# Reshaping a minibinder against FlgN

The target is the bacterial flagellar protein FlgN.

Target sequence: MSIFKLDMSLQTVKKAYEKEVVLLEDLCLCLEQERQCLITGQIRDLWPLKDKKEQIYKEIKTQQEIIQRNLEGTEGSLGKGGPGELEPLRKKIRRLSLEIGTRNSENMRIVRDALDFIDGLIGVIASSESEAGAYGKDNQVSSHPRILYKEA

Starting minibinder: MDEDTAKSLLEGLEEIAKELEEALQSGNEEAAEEKKELLEDLREVLAELIRYYKAFDEDNFSKDLK

Here is the predicted structure of the unmutated complex.
Amino acid sequence: MSIFKLDMSLQTVKKAYEKEVVLLEDLCLCLEQERQCLITGQIRDLWPLKDKKEQIYKEIKTQQEIIQRNLEGTEGSLGKGGPGELEPLRKKIRRLSLEIGTRNSENMRIVRDALDFIDGLIGVIASSESEAGAYGKDNQVSSHPRILYKEA
Amino acid sequence: MDEDTAKSLLEGLEEIAKELEEALQSGNEEAAEEKKELLEDLREVLAELIRYYKAFDEDNFSKDLK
């Protein structure tokens, strides 16, 4: 491999890493906006953010493919500007990827908790309708309707 | 400080539950049905979001750690 060709491959990888960092930062911003929508109950506002995240993800995968292809083209060559020069970018990407995974899981948990609450409500509604039809007026209903609907 | 963040969404759901209970106690079947439909619509949207979050997490970024 010529020295010129190796240098071009490493410059291509560096630019792809730099673009991936920007895309990951944009994705972090989307996840924060998503969290704010969840906190305020603005569920419908999540759909444009979902579409935007999918778009960013496709661009990230493109950069990762460029990096993989150009590092395979070096076939283990470690000229100047090798892994040591790229390490700050890799470290930043690793940090951002961890943050994204964490924030995505946190947002999913908020939604999961809301679903559990709704499922619980549906169960209570079904029980209330059944008991409303089943309680006889000359039974121990007078003991307390609160038994049927009481929750604090 | 954000540990109580999910509380705001649940507080909104608790308010819907209160309104549904009031409609049922007053015999307002139209209002009760309206609140039930709202909860079912929310459930469907949130379930779809869960599927999206799982797919996003499993395949995409937690695997890129080095």

All structures and binding effects described here were computed, and none was measured.

## Outer positions and the helix around target I118

The first design carried E21Q and was predicted to bind about as well as the starting sequence, which remained the parent. Position 21, in the binder's first helix, made no steady contact with FlgN as either glutamate or glutamine, so removing its charge probably had little to disturb.

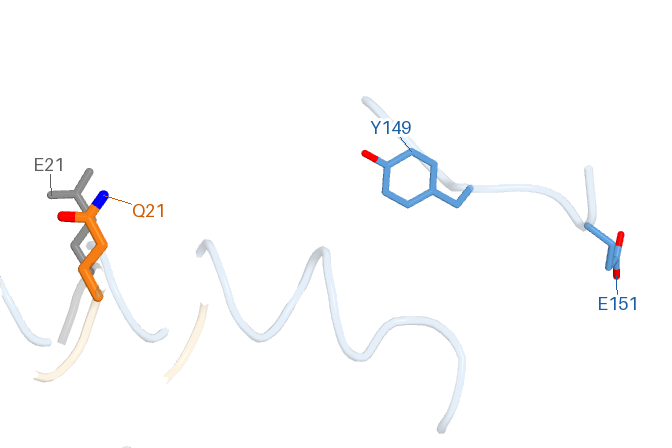
E21Q near target Y149 and E151, with the old side chain in gray, the new one in orange and target residues in blue. In every panel, a dashed line is a polar contact in that particular model; the text follows the consensus of the predictions, so the two can differ.

D59E, in the binder's second helix, also left predicted affinity essentially unchanged and was not kept. The aspartate had only grazed target Y57, and the longer glutamate found no lasting partner. Binder K36 and Y52 lost some packing, at no evident cost.

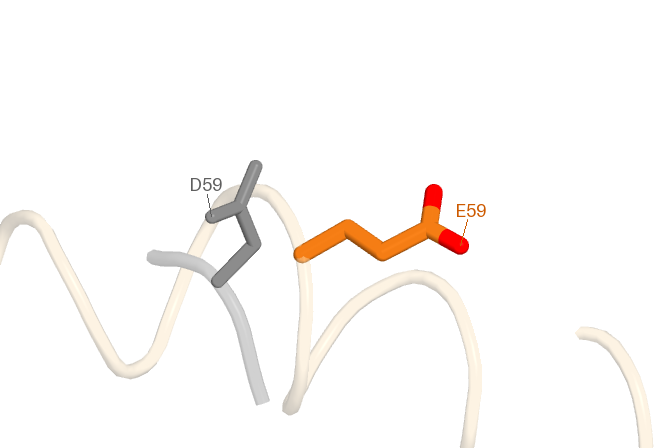
D59E, with no target residue close enough to be drawn.

With K36D, the design came out behind in the prediction. The binder's lysine had lain against target I125 and formed a salt bridge with target E129, whereas the aspartate merely brushed I125. The likely cost was twofold: a short side chain offers little hydrocarbon for packing, and a negative charge cannot pair with a glutamate. The lysine stayed.

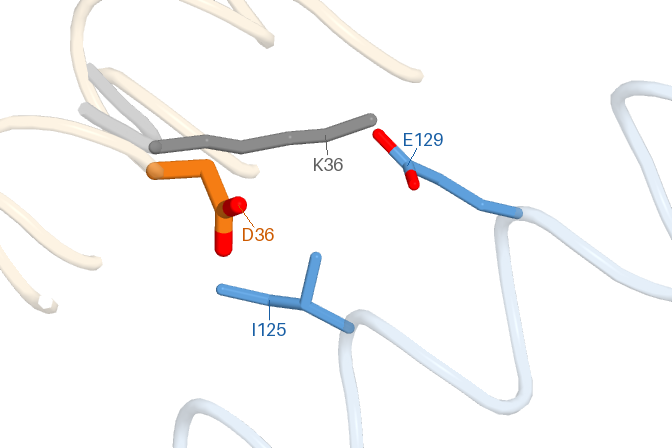
K36D beside target I125 and E129.

L39W was predicted to bind worse than the parent sequence and was dropped. In the binder's second helix, the leucine had packed against target I118 and L121. Tryptophan kept these partners and reached target F117 and I122, while binder L42 also met I118. The added contacts did not explain the decline, though the rigid indole ring may have fitted this surface awkwardly.

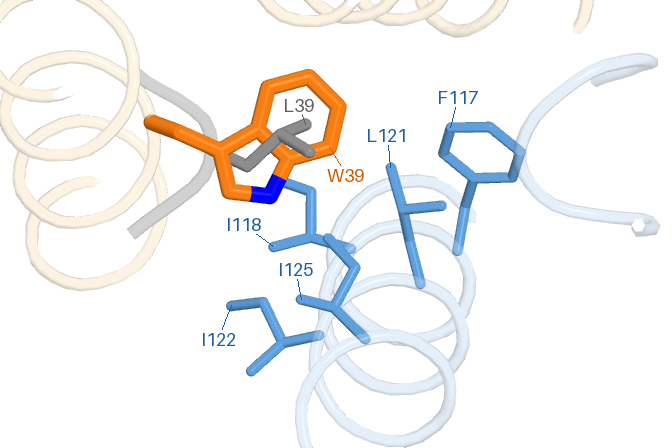
L39W among target F117, I118, L121, I122 and I125.

The L13V design came out ahead in the prediction and became the parent sequence. This first-helix position had touched target A114, F117 and I118, and the valine kept F117 and I118. Nearby, binder K7 and S8 gained backbone hydrogen bonds to target G41 and I39, respectively, and binder L9 reached target V111. A shorter side chain may have allowed the binder's N-terminal end to settle more closely against FlgN.

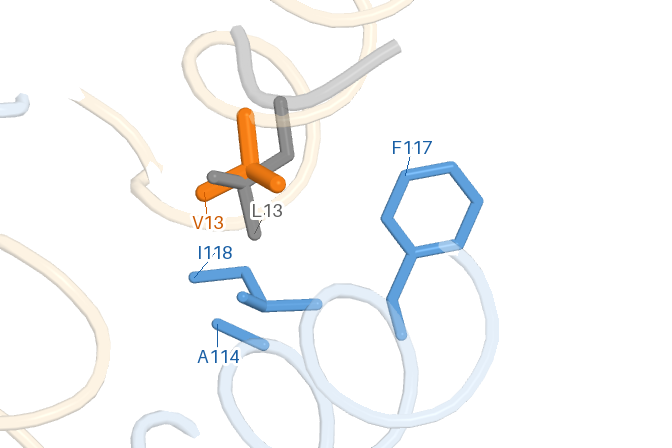
L13V with target A114, F117 and I118.

## The binder's C-terminal end and target K50

F61W made no appreciable difference to predicted binding, so the phenylalanine was retained. Near the end of the binder's second helix, it had rested on target L27, Y57, S97 and I100. Tryptophan added target L24, while binder E40 lost touch with target I122. This largely hydrophobic patch seemed to accept a larger ring without rewarding it.

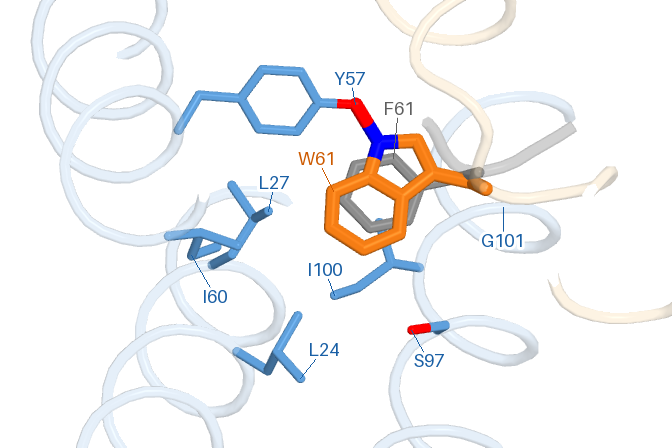
F61W with target L24, L27, Y57, S97 and I100.

D64T was level with the parent sequence by the score and was set aside. Neither aspartate nor threonine at this position in the binder's tail held on to the target. Packing between binder E40 and target I122, and between binder F61 and target I100, lapsed with little apparent consequence.

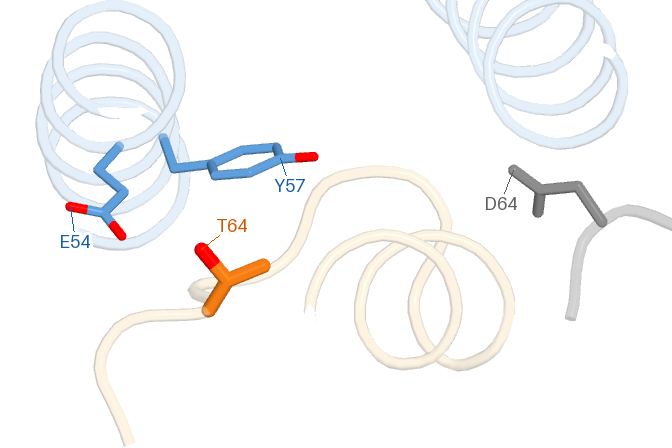
D64T near target E54 and Y57, with the old binder laid onto the new pose.

Predicted affinity was higher with Y52D, which joined L13V in the parent sequence. The tyrosine, in the binder's second helix, had packed against target K50 and E54. Aspartate gave up E54 but stayed against K50 and formed a salt bridge with it. That charge pairing plausibly suited this polar surface better than an aromatic ring had, even though binder L42 lost its contact with target I118.

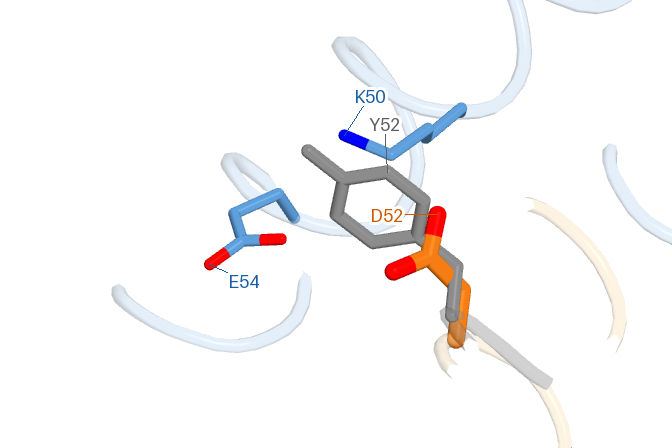
Y52D beside target K50 and E54.

L65Y was expected neither to help nor to hurt, and it was not carried forward. The leucine in the binder's tail had leaned on target R94 and S97. Tyrosine kept S97 and made a hydrogen bond to target E20. The binder also shifted, bringing its N60 against target Y57 and taking its F61 off target I60. An exposed hydrogen bond competes with water, which may be why this one brought no net gain.

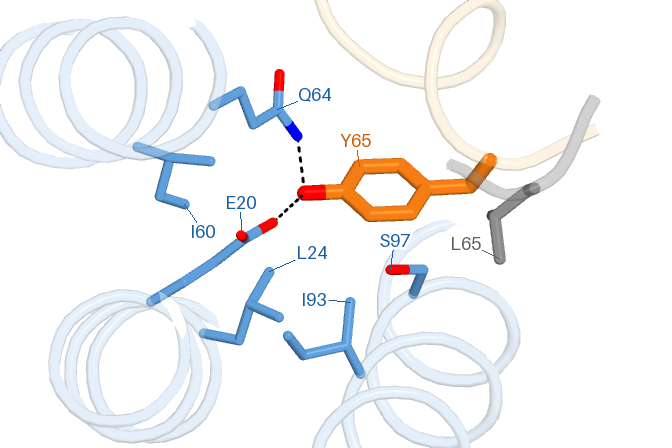
L65Y near target E20, I93 and S97, with the old binder laid onto the new pose.

## The binder's N-terminal loop and first helix

The design with S8W+K36R was predicted to bind far worse and was discarded. Binder R36 preserved the salt bridge to target E129. In the binder's N-terminal loop, W8 packed against target I39 and T40 but lacked the serine's backbone hydrogen bond to I39. The binder moved, and its K7 and L9 lost their backbone bonds to target G41 and L38. Disruption of this backbone pairing was a plausible cause, although neither mutation was tested alone.

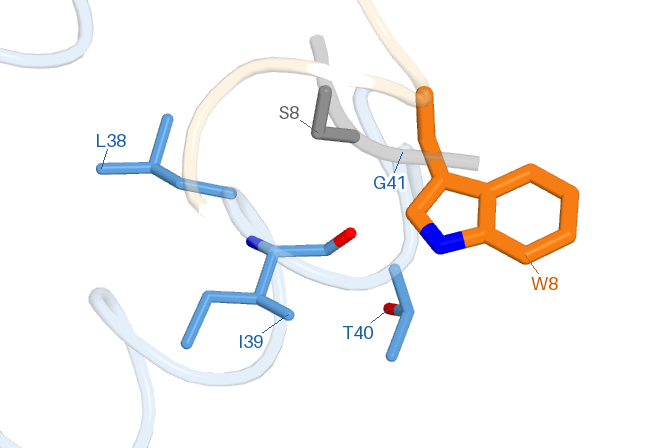
S8W with target L38, I39, T40 and G41.

V13T scored about the same as the parent sequence, which kept its valine. Threonine has nearly the same branched shape and touched the same target residues, F117 and I118. The binder shifted, its E48 gaining a salt bridge to target K50 and its A6 leaving target T40. Taken with L13V, this suggested that compact size mattered more at position 13 than a purely hydrophobic side chain.

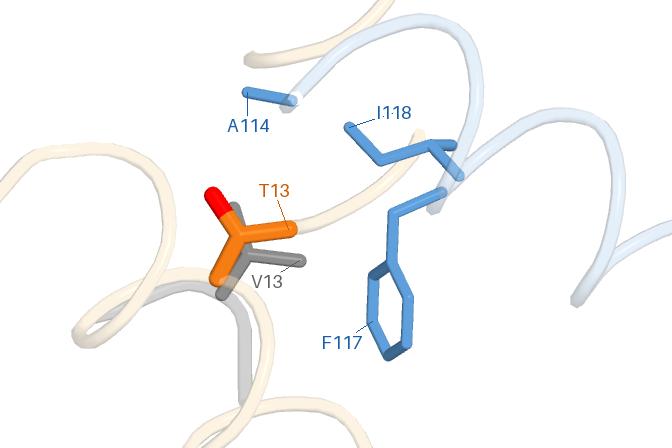
V13T with target A114, F117 and I118.

A17I+N60T fell far behind in the prediction, and neither mutation was kept. In the binder's first helix, A17 had touched target F117, and isoleucine extended to target L121 as well. Binder N60 had only skimmed target Y57, and threonine made no steady contact. The binder shifted, and its E48 and L49 gained contacts with target K50. These changes did not account for so large a drop. Crowding by the isoleucine was possible, but its effect could not be separated from that of N60T.

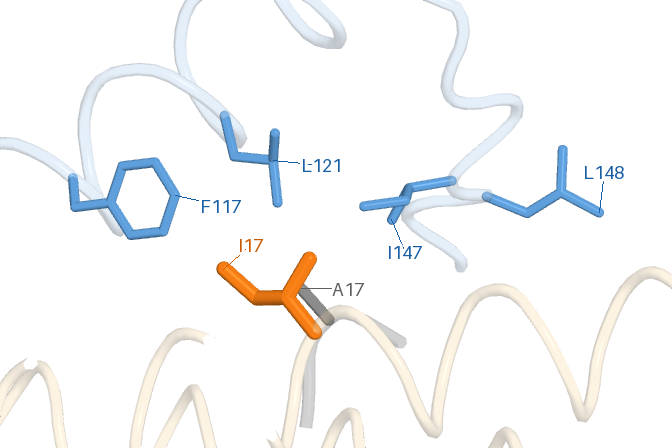
A17I near target F117, L121, I147 and L148.

For K18T, predicted affinity stayed where it was, and so did the parent sequence. Like position 21, this site in the binder's first helix had no regular partner on FlgN before or after the mutation.

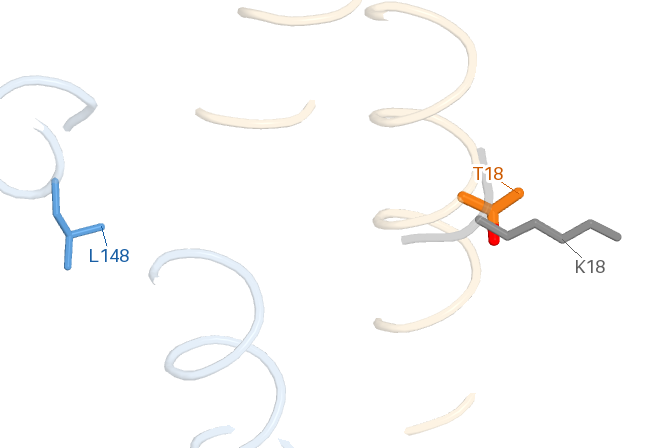
K18T near target L148.

## The aromatic residues of the binder's second helix

F56L+F61K was superior by the score, and both mutations entered the parent sequence. Binder L56 kept the phenylalanine's contacts with target Y57 and N104 but released target L27 and I100. Binder K61 made no steady contact, abandoning the patch of target L24, L27, Y57, I60 and I100.

The binder settled into a shifted position, where its E48 packed against target K50, its D59 made a hydrogen bond involving backbone with target Y57, and its N60 bonded to the backbone of target S97. Removing aromatic bulk may have made room for this more polar arrangement, but the gain could only be assigned to the pair.

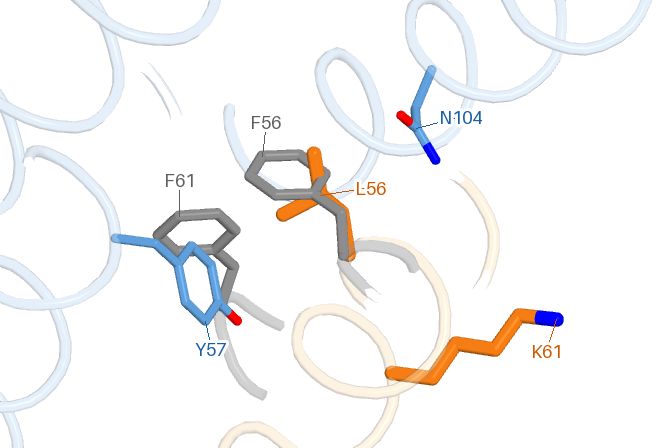
F56L+F61K near target Y57 and N104, with the old binder laid onto the new pose.

Predicted affinity was much lower with L46M+Y53N, so the parent sequence stood. Binder Y53 had hydrogen-bonded to target E34 and N104 while packing against both, along with N107, M108 and V111. Asparagine retained only the M108 contact. Binder M46 kept the leucine's contacts with target V111 and L115 but lost A114, and the binder shifted. Losing the tyrosine, whose ring supplies broad packing and whose hydroxyl can reach a distant polar partner, seemed the larger injury, though L46M may have contributed.

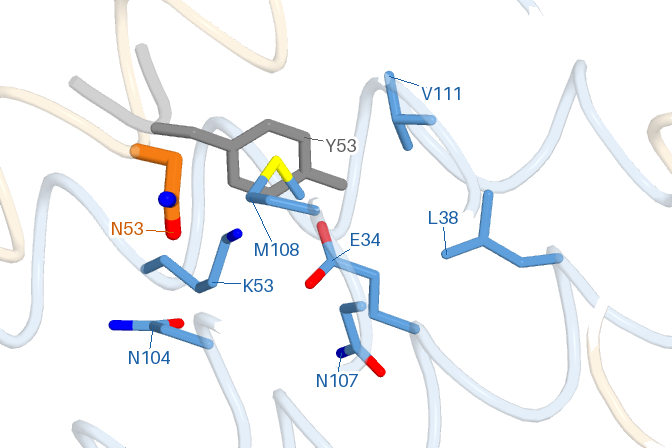
Y53N with target E34, N104, N107, M108 and V111.

L9V+Y53N was also predicted to bind far worse and was rejected. Here binder N53 touched target M108 and hydrogen-bonded to target N104, but again lost E34, N107 and V111. In the first helix, binder V9 kept its backbone bond to target L38 and its packing on L38 and I43, yet no longer reached V111 or A114. Two large losses sharing Y53N pointed to the tyrosine as an anchor, although each came with a second mutation that also removed packing.

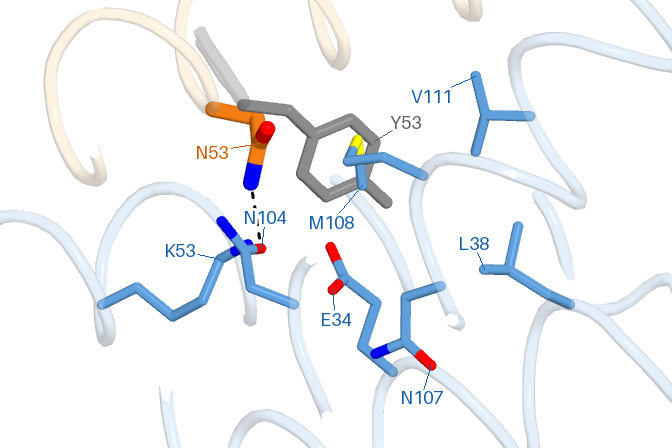
Y53N from the L9V+Y53N design, with target E34, N104, N107, M108 and V111.

## The binder's tail and the contact with target W47

L65T tied with the parent sequence in the prediction and was not adopted. By this stage the binder's leucine only brushed target E20 and I93, and threonine had no steady partner. Along with L65Y, this suggested that the tail residue contributed little.

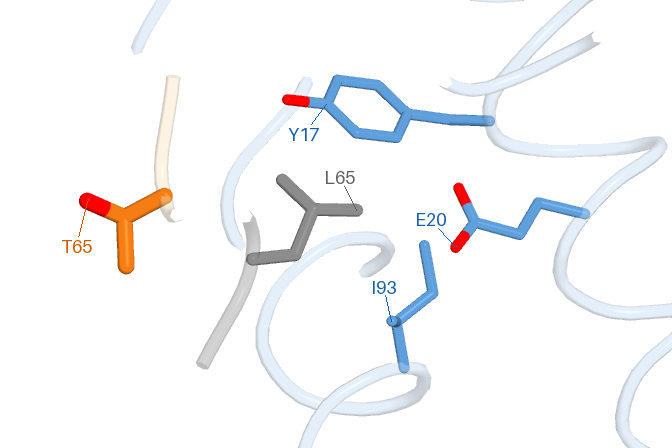
L65T near target Y17, E20 and I93.

The E58K+S62I design was predicted to bind much as the parent sequence did, and both mutations were left out. Binder position 58 stayed clear of the target with either charge, and isoleucine at binder position 62 lost the serine's faint contact with target K61. Elsewhere, binder K36 and L42 gained packing on target I125 and I43, respectively, without an evident benefit.

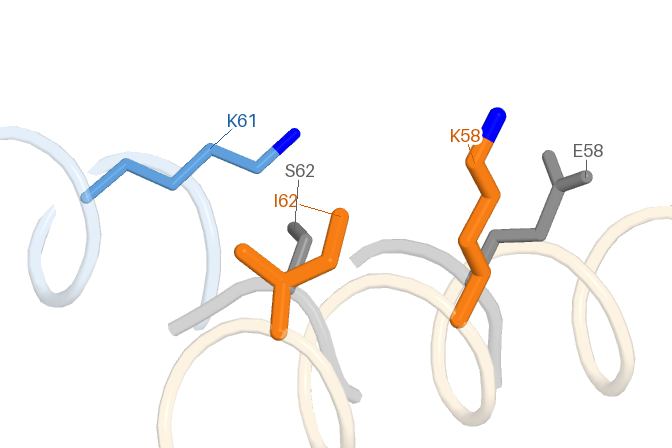
E58K+S62I near target K61.

V45P left predicted affinity roughly unchanged, and the valine stayed. Both residues packed against target W47 from the binder's second helix. Small contacts were exchanged elsewhere: binder L39 gained target I118, for example, while binder L46 lost target A114. Proline lacks the backbone hydrogen that a helix normally uses, so this neutral prediction was no assurance that the fold would tolerate it.

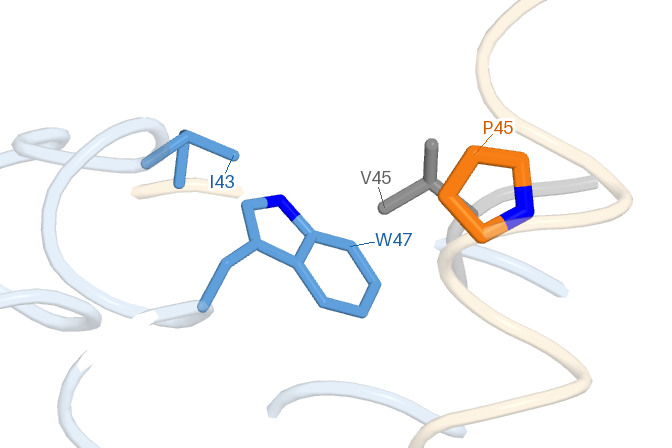
V45P with target I43 and W47.

## The whole interface

The best design carried L13V+Y52D+F56L+F61K. It was predicted to bind far better than the starting sequence, and its interface was modelled with confidence.

Final sequence: MDEDTAKSLLEGVEEIAKELEEALQSGNEEAAEEKKELLEDLREVLAELIRDYKALDEDNKSKDLK

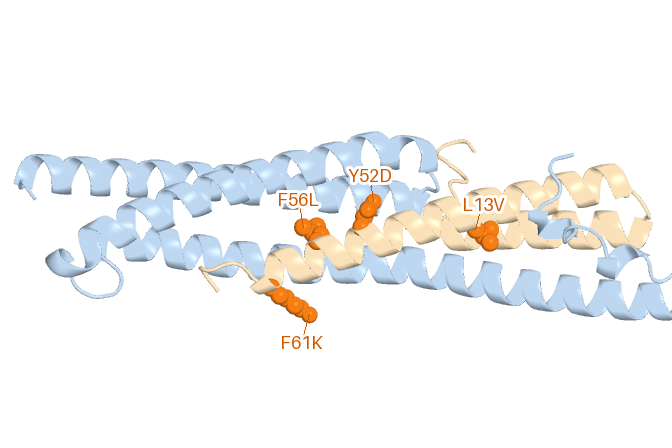
The final complex, with the target in pale blue, the binder in pale orange and the side chains that differ from the start as orange spheres.

The predictions favored a hydrophobic core of moderate bulk. Binder L9, L10, V13, A17, L42, L46, L49 and I50 covered the target surface around V111, A114, L115, F117 and I118, with a compact, branched residue preferred at position 13. At one end, binder residues 7 to 9 paired their backbone with target L38, I39 and G41. At the other, binder Y53 combined ring packing with hydrogen bonds to target E34 and N104.

Around that core, the predictions favored complementary charges: a long, positive side chain at binder position 36 for target E129, and aspartate at position 52 for target K50. Binder R43 and E48 also paired with target D119 and K50, though they were never varied. Leucine at binder position 56 and lysine at 61 were favored together over the two phenylalanines, while the mutations tried at 18, 21, 58, 59, 62, 64 and 65 mattered little.

The clearest things to avoid, by these predictions, were aspartate at binder position 36 and tryptophan at 39. Asparagine at 53, tryptophan at 8 and isoleucine at 17 were also suspect, though each appeared only alongside another mutation.